Substitutions in a Nanobody Against a VacJ-like Protein from Neisseriaceae

How can one small surface satisfy greasy and charged neighbors at once? The target, a VacJ-like protein from Neisseriaceae, poses that problem here. Its site places hydrophobic side chains (Met28, Leu31, Trp73, Ile75, Val114, Met118) beside the acids Glu69, Asp74 and Asp76, with polar Asn39 and Ser41 at one edge. A binder has to cover the first group and pair with the second. The binder is a nanobody, which meets the site mostly through its loops CDR2 and CDR3. The structures are modelled, and every verdict on binding rests on a computed estimate for the interface, not on a measurement.

Both chains are numbered sequentially from their first residue.

Target sequence: MYFVDRTAVVLKPTARFLEWLKSTDENMPDLTIEQLRANCSVFLVPQFDEPEAVVSYFDERYRQIFEAELAGWDIDKDKWPQDMGLKAFWEFFDIEIHDIVLNMEEAELNITPVFDNMM

Starting nanobody, the first reference: QVQLQESGGGLVQAGGSLRLSCATSTHLSDLNAMAWFRQAPGKEREFVAVLNLLIGKTDYANSVKNRFTISRDNAKNTVYLQMNSLKPEDTAVYYCAASRRGRFLFLESAYGNWGQGTQVTVSS

Predicted complex (target, then binder):
């Protein structure tokens, strides 16, 4: 069991995100926030002394994170929100910060790019 | 391990239609997604269509949007790809894939189970 030199940040969709996702397909009338939150992304970020630095880390990178999260549910960019600014980002997501990350494995993490092409 | 079997491939004239089927060895309720990918000779395998079985959402590659439709029959544990207005560029081996993931379903890495593929050939 090993400590990891990263902080884990859970990016949690909000009711605003759910509203957007339902708008992309008329056949999802009963989708719930609980179903979305069972499928959150976890971001490994540098360890910071203050939680405000975690928010700033996301502020500086929010556009790529926003696009990745939207693409994770709908790759059709025509369905993405018109307003994809920083304020909209924080309306779509909350964060949950976990400073203790424990790796149970001896092997190094394998990493691959999420994508180079948004289709 | 989930077993997947594609069928319905063949030779068709441009502008024609085919329906592919993918039968699974498990109930569709045990899966989160079923997708179709395709591979033309000398090219990388590419995403075609996905059905998120958990939330019922469909998604399509731009090249097939409005021509292809993914659907399911829960009683038969089968997913379909209806392919209309076929073009020579649609010529490929078509693969069915299954996933227990609910996101990033356009990526090959989201899928742990694959069929053997079925050839679709569209002549001009």
């Amino acid at each position: 069991m090993y400590f990891v030199d990263r902080t884990a940040v859970v990016l949690k969709p909000t009711a605003r995100f759910l509203e957007w996702l339902k708008s992309t397909d008329e056949n999802m009338p009963d989708l719930t926030i609980e179903q979305l939150r069972a499928n959150c992304s976890v971001f490994l970020v540098p360890q910071f002394d203050e939680p405000e630095a975690v928010v700033s880390y996301f502020d500086e990178r929010y556009r790529q994170i926003f696009e990745a999260e939207l693409a994770g549910w709908d790759i059709d960019k025509d369905k993405w929100p018109q307003d994809m600014g920083l304020k909209a980002f924080w309306e779509f997501f909350d964060i949950e910060i976990h400073d203790i990350v424990l790796n149970m494995e001896e092997a190094e993490l394998n990493i691959t790019p999420v994508f180079d092409n948004m289709m | 391990q989930v077993q997947l079997q594609e069928s319905g491939g063949g030779l068709v004239q441009a502008g024609g239609s085919l329906r592919l089927s993918c039968a699974t060895s498990t109930h569709l309720s045990d899966l989160n997604a079923m997708a179709w990918f395709r591979q033309a000779p000398g090219k990388e395998r590419e995403f075609v269509a996905v059905l998120n079985l958990l939330i019922g959402k469909t998604d399509y590659a731009n090249s097939v949007k409005n021509r292809f439709t993914i659907s399911r029959d829960n009683a038969k544990n089968t997913v379909y790809l209806q392919m209309n207005s076929l073009k020579p560029e649609d010529t490929a081996v078509y693969y069915c894939a299954a996933s227990r993931r609910g996101r990033f379903l356009f990526l090959e890495s989201a899928y742990g189970n694959w069929g053997q593929g079925t050839q679709v050939t569209v002549s001009s």

1. What follows from G56N/R103K/F104Y, one substitution in CDR2 and two in CDR3? The mutant is predicted to bind better than the reference. Lys103 keeps Arg103's salt bridge with target Glu69 and its H-bonds to Ser41 and the backbone of Asn39. Tyr104 keeps Phe104's backbone pairing with Gly72 and adds side-chain H-bonds to Glu69 and the backbone of Ala68, probably because tyrosine brings a hydroxyl to the same ring. Asn56 now packs against Pro29. The pose also shifts, so no single substitution earns the credit. All three enter the reference.

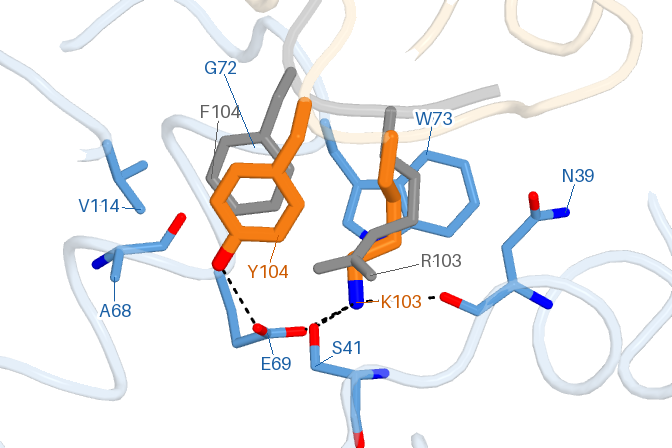
Close-up of R103K and F104Y, with the old side chains gray, the new ones orange and target residues including Glu69, Gly72 and Val114 blue. Only one of the repeated predictions is pictured each time, with dashes for its possible hydrogen bonds; the discussion ignores those that don't recur across predictions.

2. Suppose CDR2 takes L54F and D59T while CDR3 takes Y104L. Is the result stronger? It is expected to be a much weaker binder, and the reference stays. Leu104 still meets Val114 but loses every H-bond Tyr104 made, presumably because its side chain is purely hydrocarbon. Phe54 touches Gln35 but no longer Leu31 or Trp73, and Thr59 makes only slight contact around Asp74. The three losses can't be weighed separately.

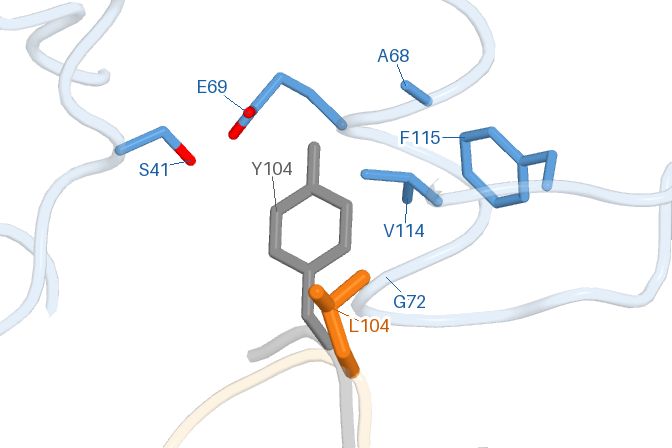
Close-up of Y104L, with target residues including Ala68, Glu69, Gly72 and Val114.

3. Can the same region accept D59H/Y104K/F106I, in CDR2 and CDR3? By the model, this mutant is far less likely to bind, and the reference is unchanged. Before, Asp59 sits near the like-charged Asp74, Tyr104 bonds to Glu69 and packs on Val114, and Phe106 covers Val114, Phe115 and Met118. Afterwards the model settles on no reliable placement, so the new contacts can't be read. One plausible factor is that Lys104 puts a charge where an aromatic ring had met Val114.

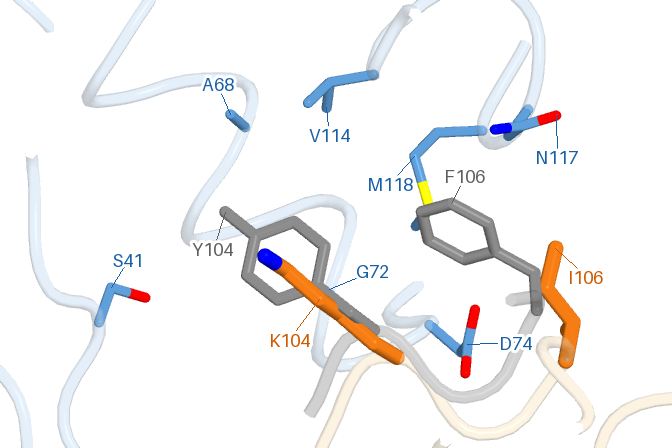
Close-up of Y104K and F106I, with target residues including Gly72, Val114 and Met118.

4. What do I55F and D59N in CDR2 do alongside G102R in CDR3? Together they are predicted to be harmful, and the reference stands. Phe55 trades Met28 for Leu31 and keeps Trp73. Asn59 forms side-chain H-bonds to the backbone of Trp73 and Ile75. Gly102 had used its own backbone to bond with Asn39; Arg102 instead reaches the backbone of Gln35. The pose shifts, and Leu54 leaves Leu31 and Trp73. The bulk of Arg102 may contribute, but the mutant doesn't isolate it.

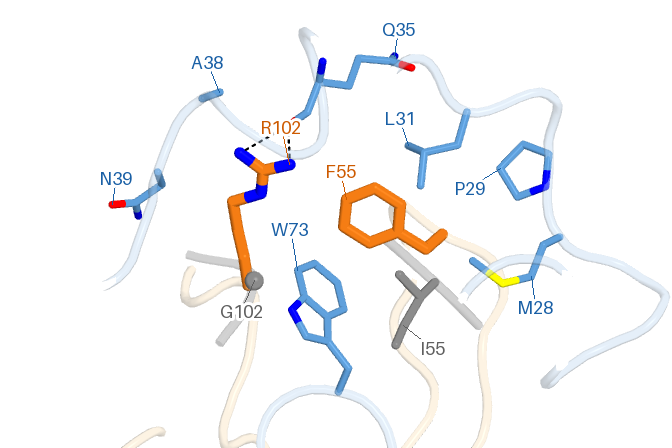
Close-up of I55F and G102R, with target residues including Met28, Leu31, Gln35 and Trp73.

5. Does a run of three CDR3 substitutions, G102P/K103R/Y104F, improve on the reference? The mutant is predicted to bind worse and is not adopted. Phe104 keeps the backbone pairing with Gly72 but gives up the side-chain H-bonds to Glu69 and Ala68, as expected for a ring without a hydroxyl. Arg103 holds its polar partners, including Glu69, yet no longer packs on Asn39 or Gly72. Pro102 packs on Asn39 in place of glycine's backbone H-bond. The blame remains shared.

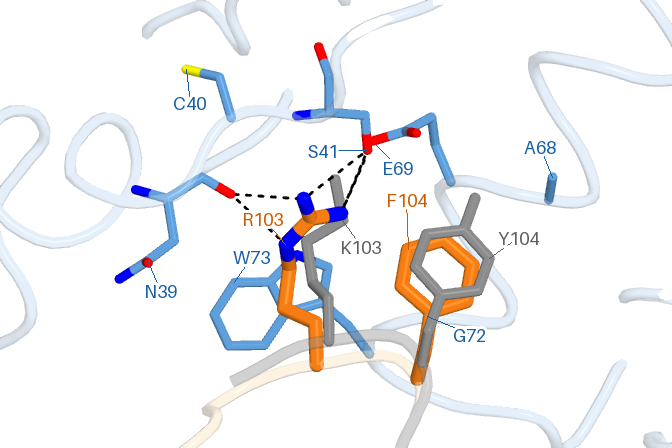
Close-up of K103R and Y104F, with target residues including Asn39, Ala68, Glu69 and Gly72.

6. How much depends on the charge at position 103 of CDR3, if K103Q is the only substitution? A great deal, it seems: the mutant is expected to be a far weaker binder, so Lys103 stays. Gln103 still bonds to Ser41 and touches Trp73, but the salt bridge with Glu69 and the H-bond to the backbone of Asn39 are gone. The likeliest reason is that a neutral side chain can't answer Glu69's negative charge.

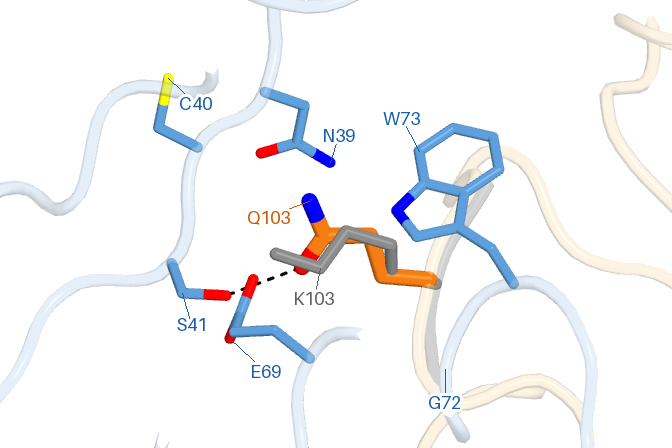
Close-up of K103Q, with target residues including Asn39, Ser41, Glu69 and Trp73.

7. And if D59N, in CDR2, is made alone? This substitution is predicted to be helpful, and the reference now carries Asn59. Asp59 had sat against Asp74, negative facing negative. Asn59 instead H-bonds to Asp74 and to the backbone of Ile75, and packs on Ile75. Removing the like-charge repulsion probably helps. Nearby, Lys57 exchanges a salt bridge with Asp25 for one with Asp74.

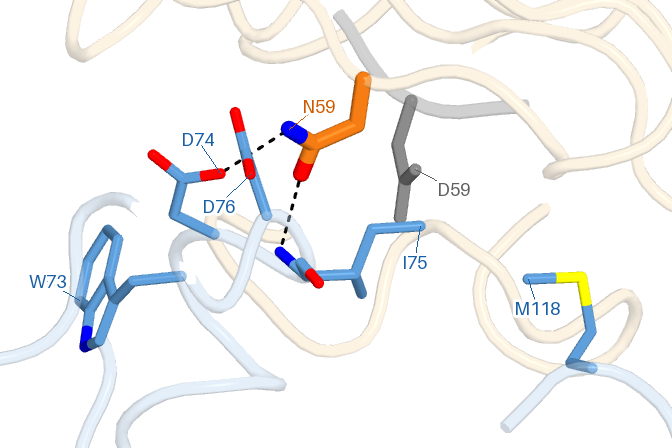
Close-up of D59N, with target residues including Trp73, Asp74 and Ile75.

8. What if N59D restores the acid while K57R, also in CDR2, and K103R, in CDR3, swap one basic residue for another? The model makes this mutant much less likely to bind, and the reference holds. Asp59 again faces Asp74 without an H-bond. Arg57 keeps its H-bond to Thr24 but loses Lys57's salt bridge with Asp74. Arg103 still pairs with Glu69, though not with the backbone of Asn39. Renewed repulsion at Asp74 may be part of the cost; the mixture doesn't settle how much.

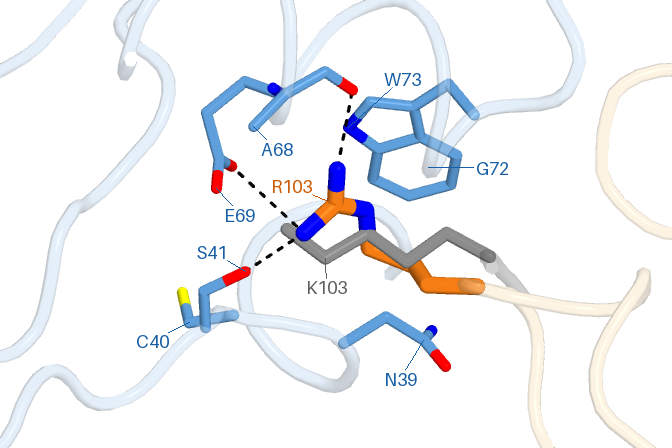
Close-up of K103R, with target residues including Asn39, Ser41, Glu69 and Trp73.

9. Does G102P matter when it is the sole substitution in CDR3? It is predicted to be harmless, leaving binding about where it was, and the reference keeps Gly102. Glycine's backbone H-bond to Asn39 disappears, while Pro102 packs on Asn39 and Trp73. Lys103 loses its H-bond to the backbone of Asn39, and Phe106 gains contact with Ala71. Gains and losses may simply cancel.

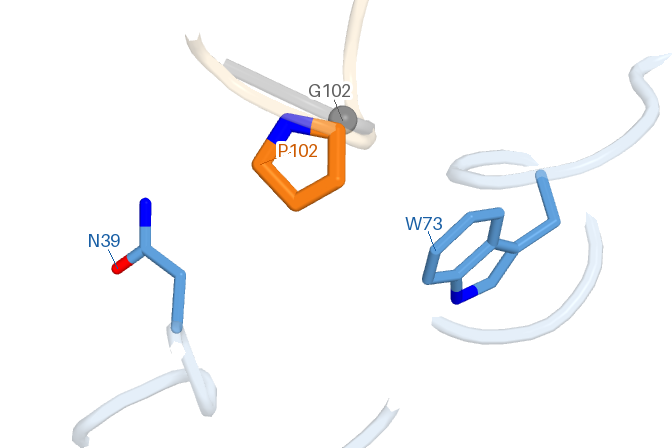
Close-up of G102P, with target residues Asn39 and Trp73.

10. Now G102P returns with N32D in CDR1 and R100N in CDR3; does the company change the verdict? The triple mutant is predicted to bind better, and it becomes the reference. Pro102 again packs on Asn39 and Trp73. Positions 32 and 100 have no steady target contact before or after. Phe106 gains Ala71 and Asn117, and Leu107 gains Asn117. Since G102P alone brought no change, the improvement seems to need N32D, R100N or both, but the contacts don't show how.

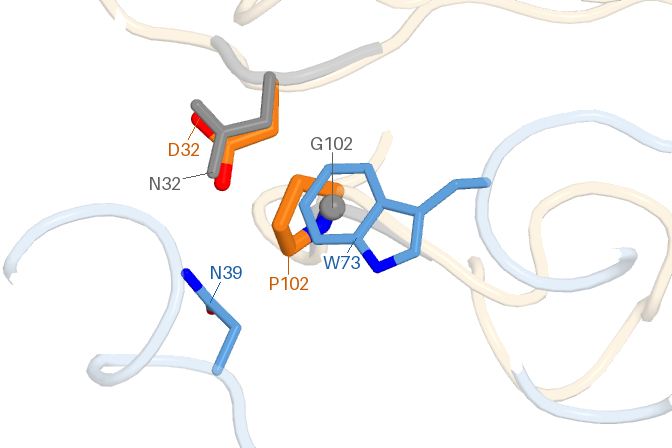
Close-up of G102P and N32D, with target residues Asn39 and Trp73.

11. Three CDR3 substitutions come next, P102G/K103R/F106Y: gain or loss? The mutant is expected to be a weaker binder, and the reference remains. Arg103 reproduces all of Lys103's contacts. Gly102 only grazes Trp73. Tyr106 gains a side-chain H-bond to the backbone of Val114 and keeps Ile75, but loses Ala71, Asn117 and Met118. The added polarity may suit this largely greasy pocket poorly, though the loss can't be assigned to one position.

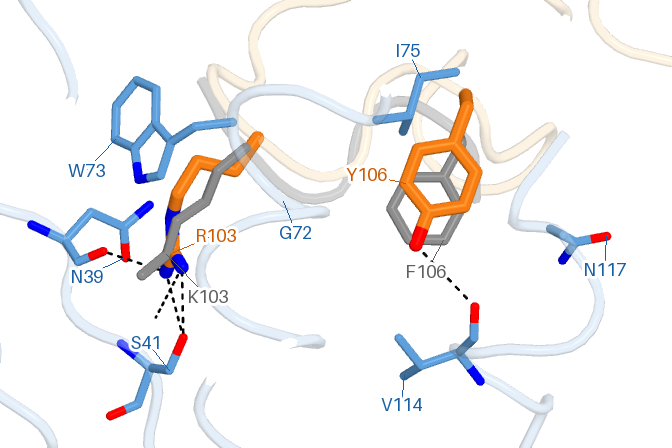
Close-up of K103R and F106Y, with target residues including Glycine 72, Ile75, Val114 and Asn117.

12. How does CDR3 fare with P102G/Y104L/L107I? Badly, by prediction: the mutant is judged far worse and the reference is kept. Leu104 merely brushes Ala68 and Gly72, and all of Tyr104's H-bonds vanish, again consistent with a side chain that has no polar group. Ile107 has only a faint contact with Val114 and none with Asn117. Gly102 hardly meets Asn39. The shares of the three are unknown.

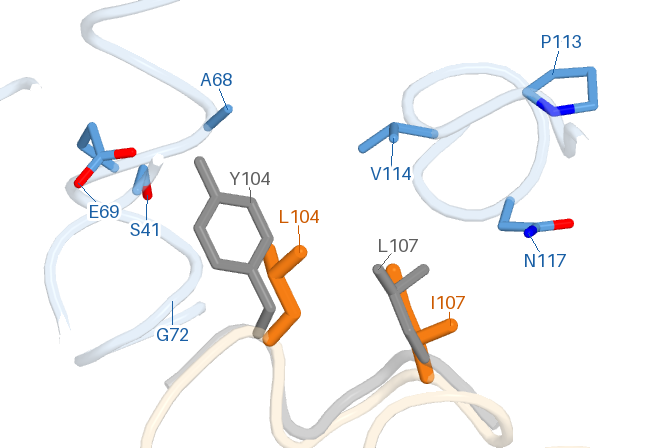
Close-up of Y104L and L107I, with target residues including Ala68, Glu69, Gly72 and Val114.

13. Would a large aromatic help at position 105 of CDR3, where L105W is the only substitution? The model calls it strongly harmful, and Leu105 stays. Yet Leu105 had only a slight contact with Gly72, whereas Trp105 H-bonds to the backbone of Gly72 and packs on Trp73 and Ile75. Phe106 loses Asn117, a small change beside the size of the drop. The contacts don't explain this result.

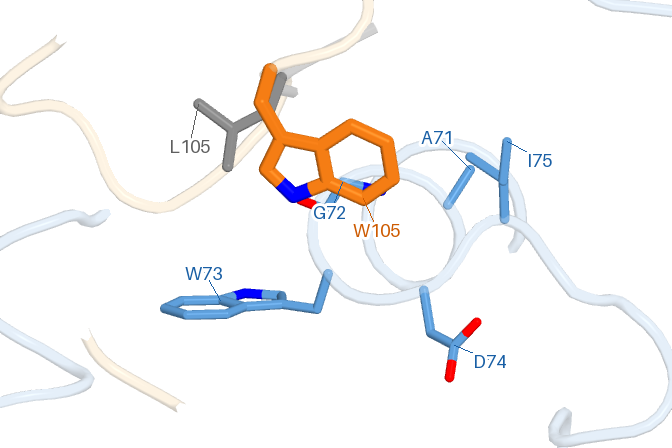
Close-up of L105W, with target residues including Gly72, Trp73 and Ile75.

14. What is the effect of trimming two hydrophobic residues, I55V in CDR2 and L107V in CDR3, together with K103R? The mutant is predicted to bind much worse, and the reference is retained. Val55 loses Leu31 while keeping Met28 and Trp73. Val107 barely reaches Val114 and misses Asn117. Arg103 keeps its polar bonds, including Glu69, but not its packing on Gly72. Shorter side chains probably cover less of the greasy surface, though K103R clouds the comparison.

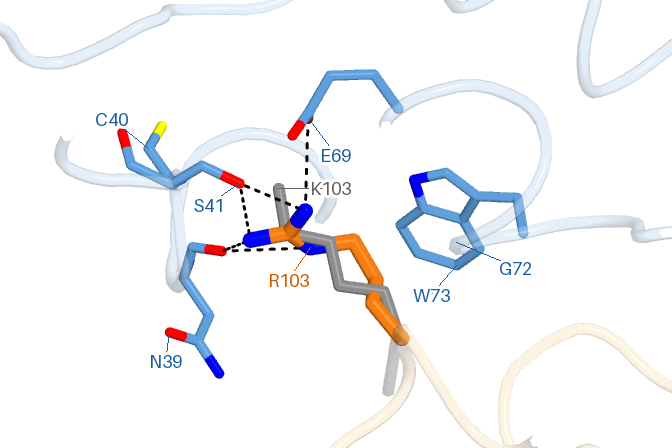
Close-up of K103R, with target residues including Asn39, Ser41, Glu69 and Trp73.

15. Can proline replace leucine in CDR2, with L54P made alone? It is expected to bind far more weakly, so Leu54 is kept. Leu54 packs on Trp73; Pro54 has only a marginal contact with Pro29. Asn56 also loses Pro29, and Pro102 loses Trp73. The likely cost is hydrophobic cover over Trp73.

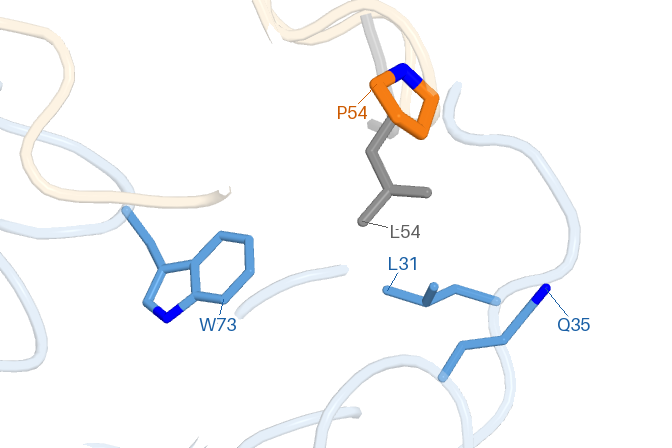
Close-up of L54P, with target residues Leu31, Gln35 and Trp73.

16. Finally for CDR3, what becomes of P102K/L105T/L107F? The prediction is strongly unfavorable, and the reference is not replaced. Phe107 keeps Val114 and Asn117 and even adds Met118. Lys102, however, holds Asn39 but not Trp73, and Thr105 has no steady contact. Elsewhere Asn59 loses its H-bond to Asp74, and Tyr104 its packing on Val114. A charged side chain may cover Trp73 less well than proline, but the three effects stay entangled.

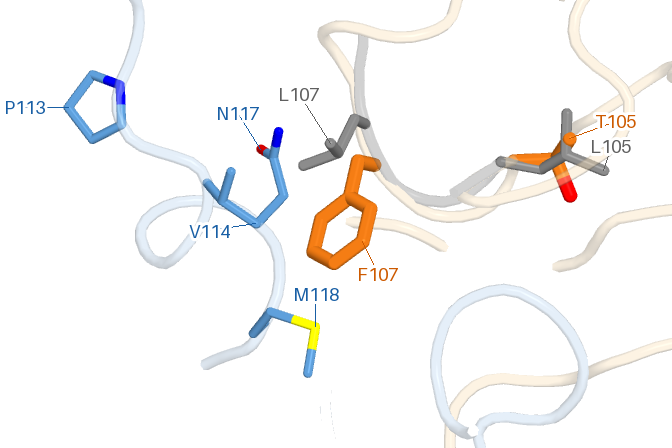
Close-up of L105T and L107F, with target residues including Val114, Asn117 and Met118.

The best design overall is the mutant from paragraph 10, predicted to bind far better than the starting nanobody. It differs from the start by N32D/G56N/D59N/R100N/G102P/R103K/F104Y.

Best design: QVQLQESGGGLVQAGGSLRLSCATSTHLSDLDAMAWFRQAPGKEREFVAVLNLLINKTNYANSVKNRFTISRDNAKNTVYLQMNSLKPEDTAVYYCAASNRPKYLFLESAYGNWGQGTQVTVSS

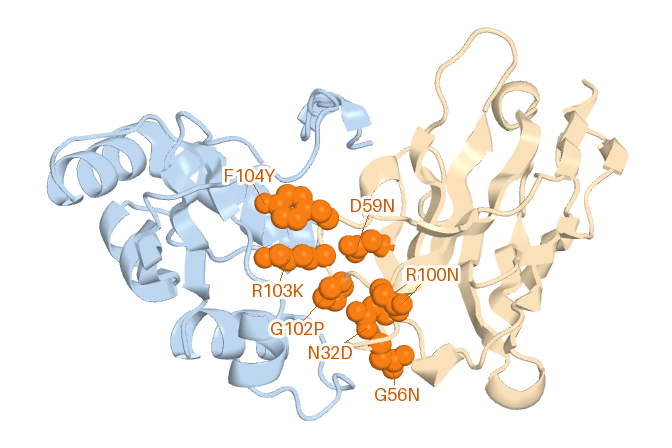
The whole complex, with the target pale blue, the binder pale orange and the side chains that differ from the start shown as orange spheres.

What does this target want from a binder? The predictions favor a positive charge at position 103, facing Glu69: neutral glutamine alone is very costly. Lysine sits in the best design, while arginine keeps the salt bridge but was never compared alone. At 59 they favor asparagine, which bonds beside Asp74 without repelling it. At 104 they favor tyrosine, a ring with a hydroxyl; phenylalanine, leucine and lysine all appear in weaker mutants, though always in company.

Hydrophobic cover matters too. Leu54 over Trp73 should not become proline. Ile55, Phe106 and Leu107 cover Met28, Leu31, Trp73 and the Val114 region, and no replacement tried there helped, though none was tested alone. Lys57 pairs with Asp74 and is best left in place. Position 102 tolerates glycine or proline, while arginine and lysine occur only in losing combinations.

Two cautions remain. Tryptophan at 105 adds contacts yet is predicted to hurt, so more contact is not always better. And N32D/R100N seems to help without touching the target, for reasons the model leaves open.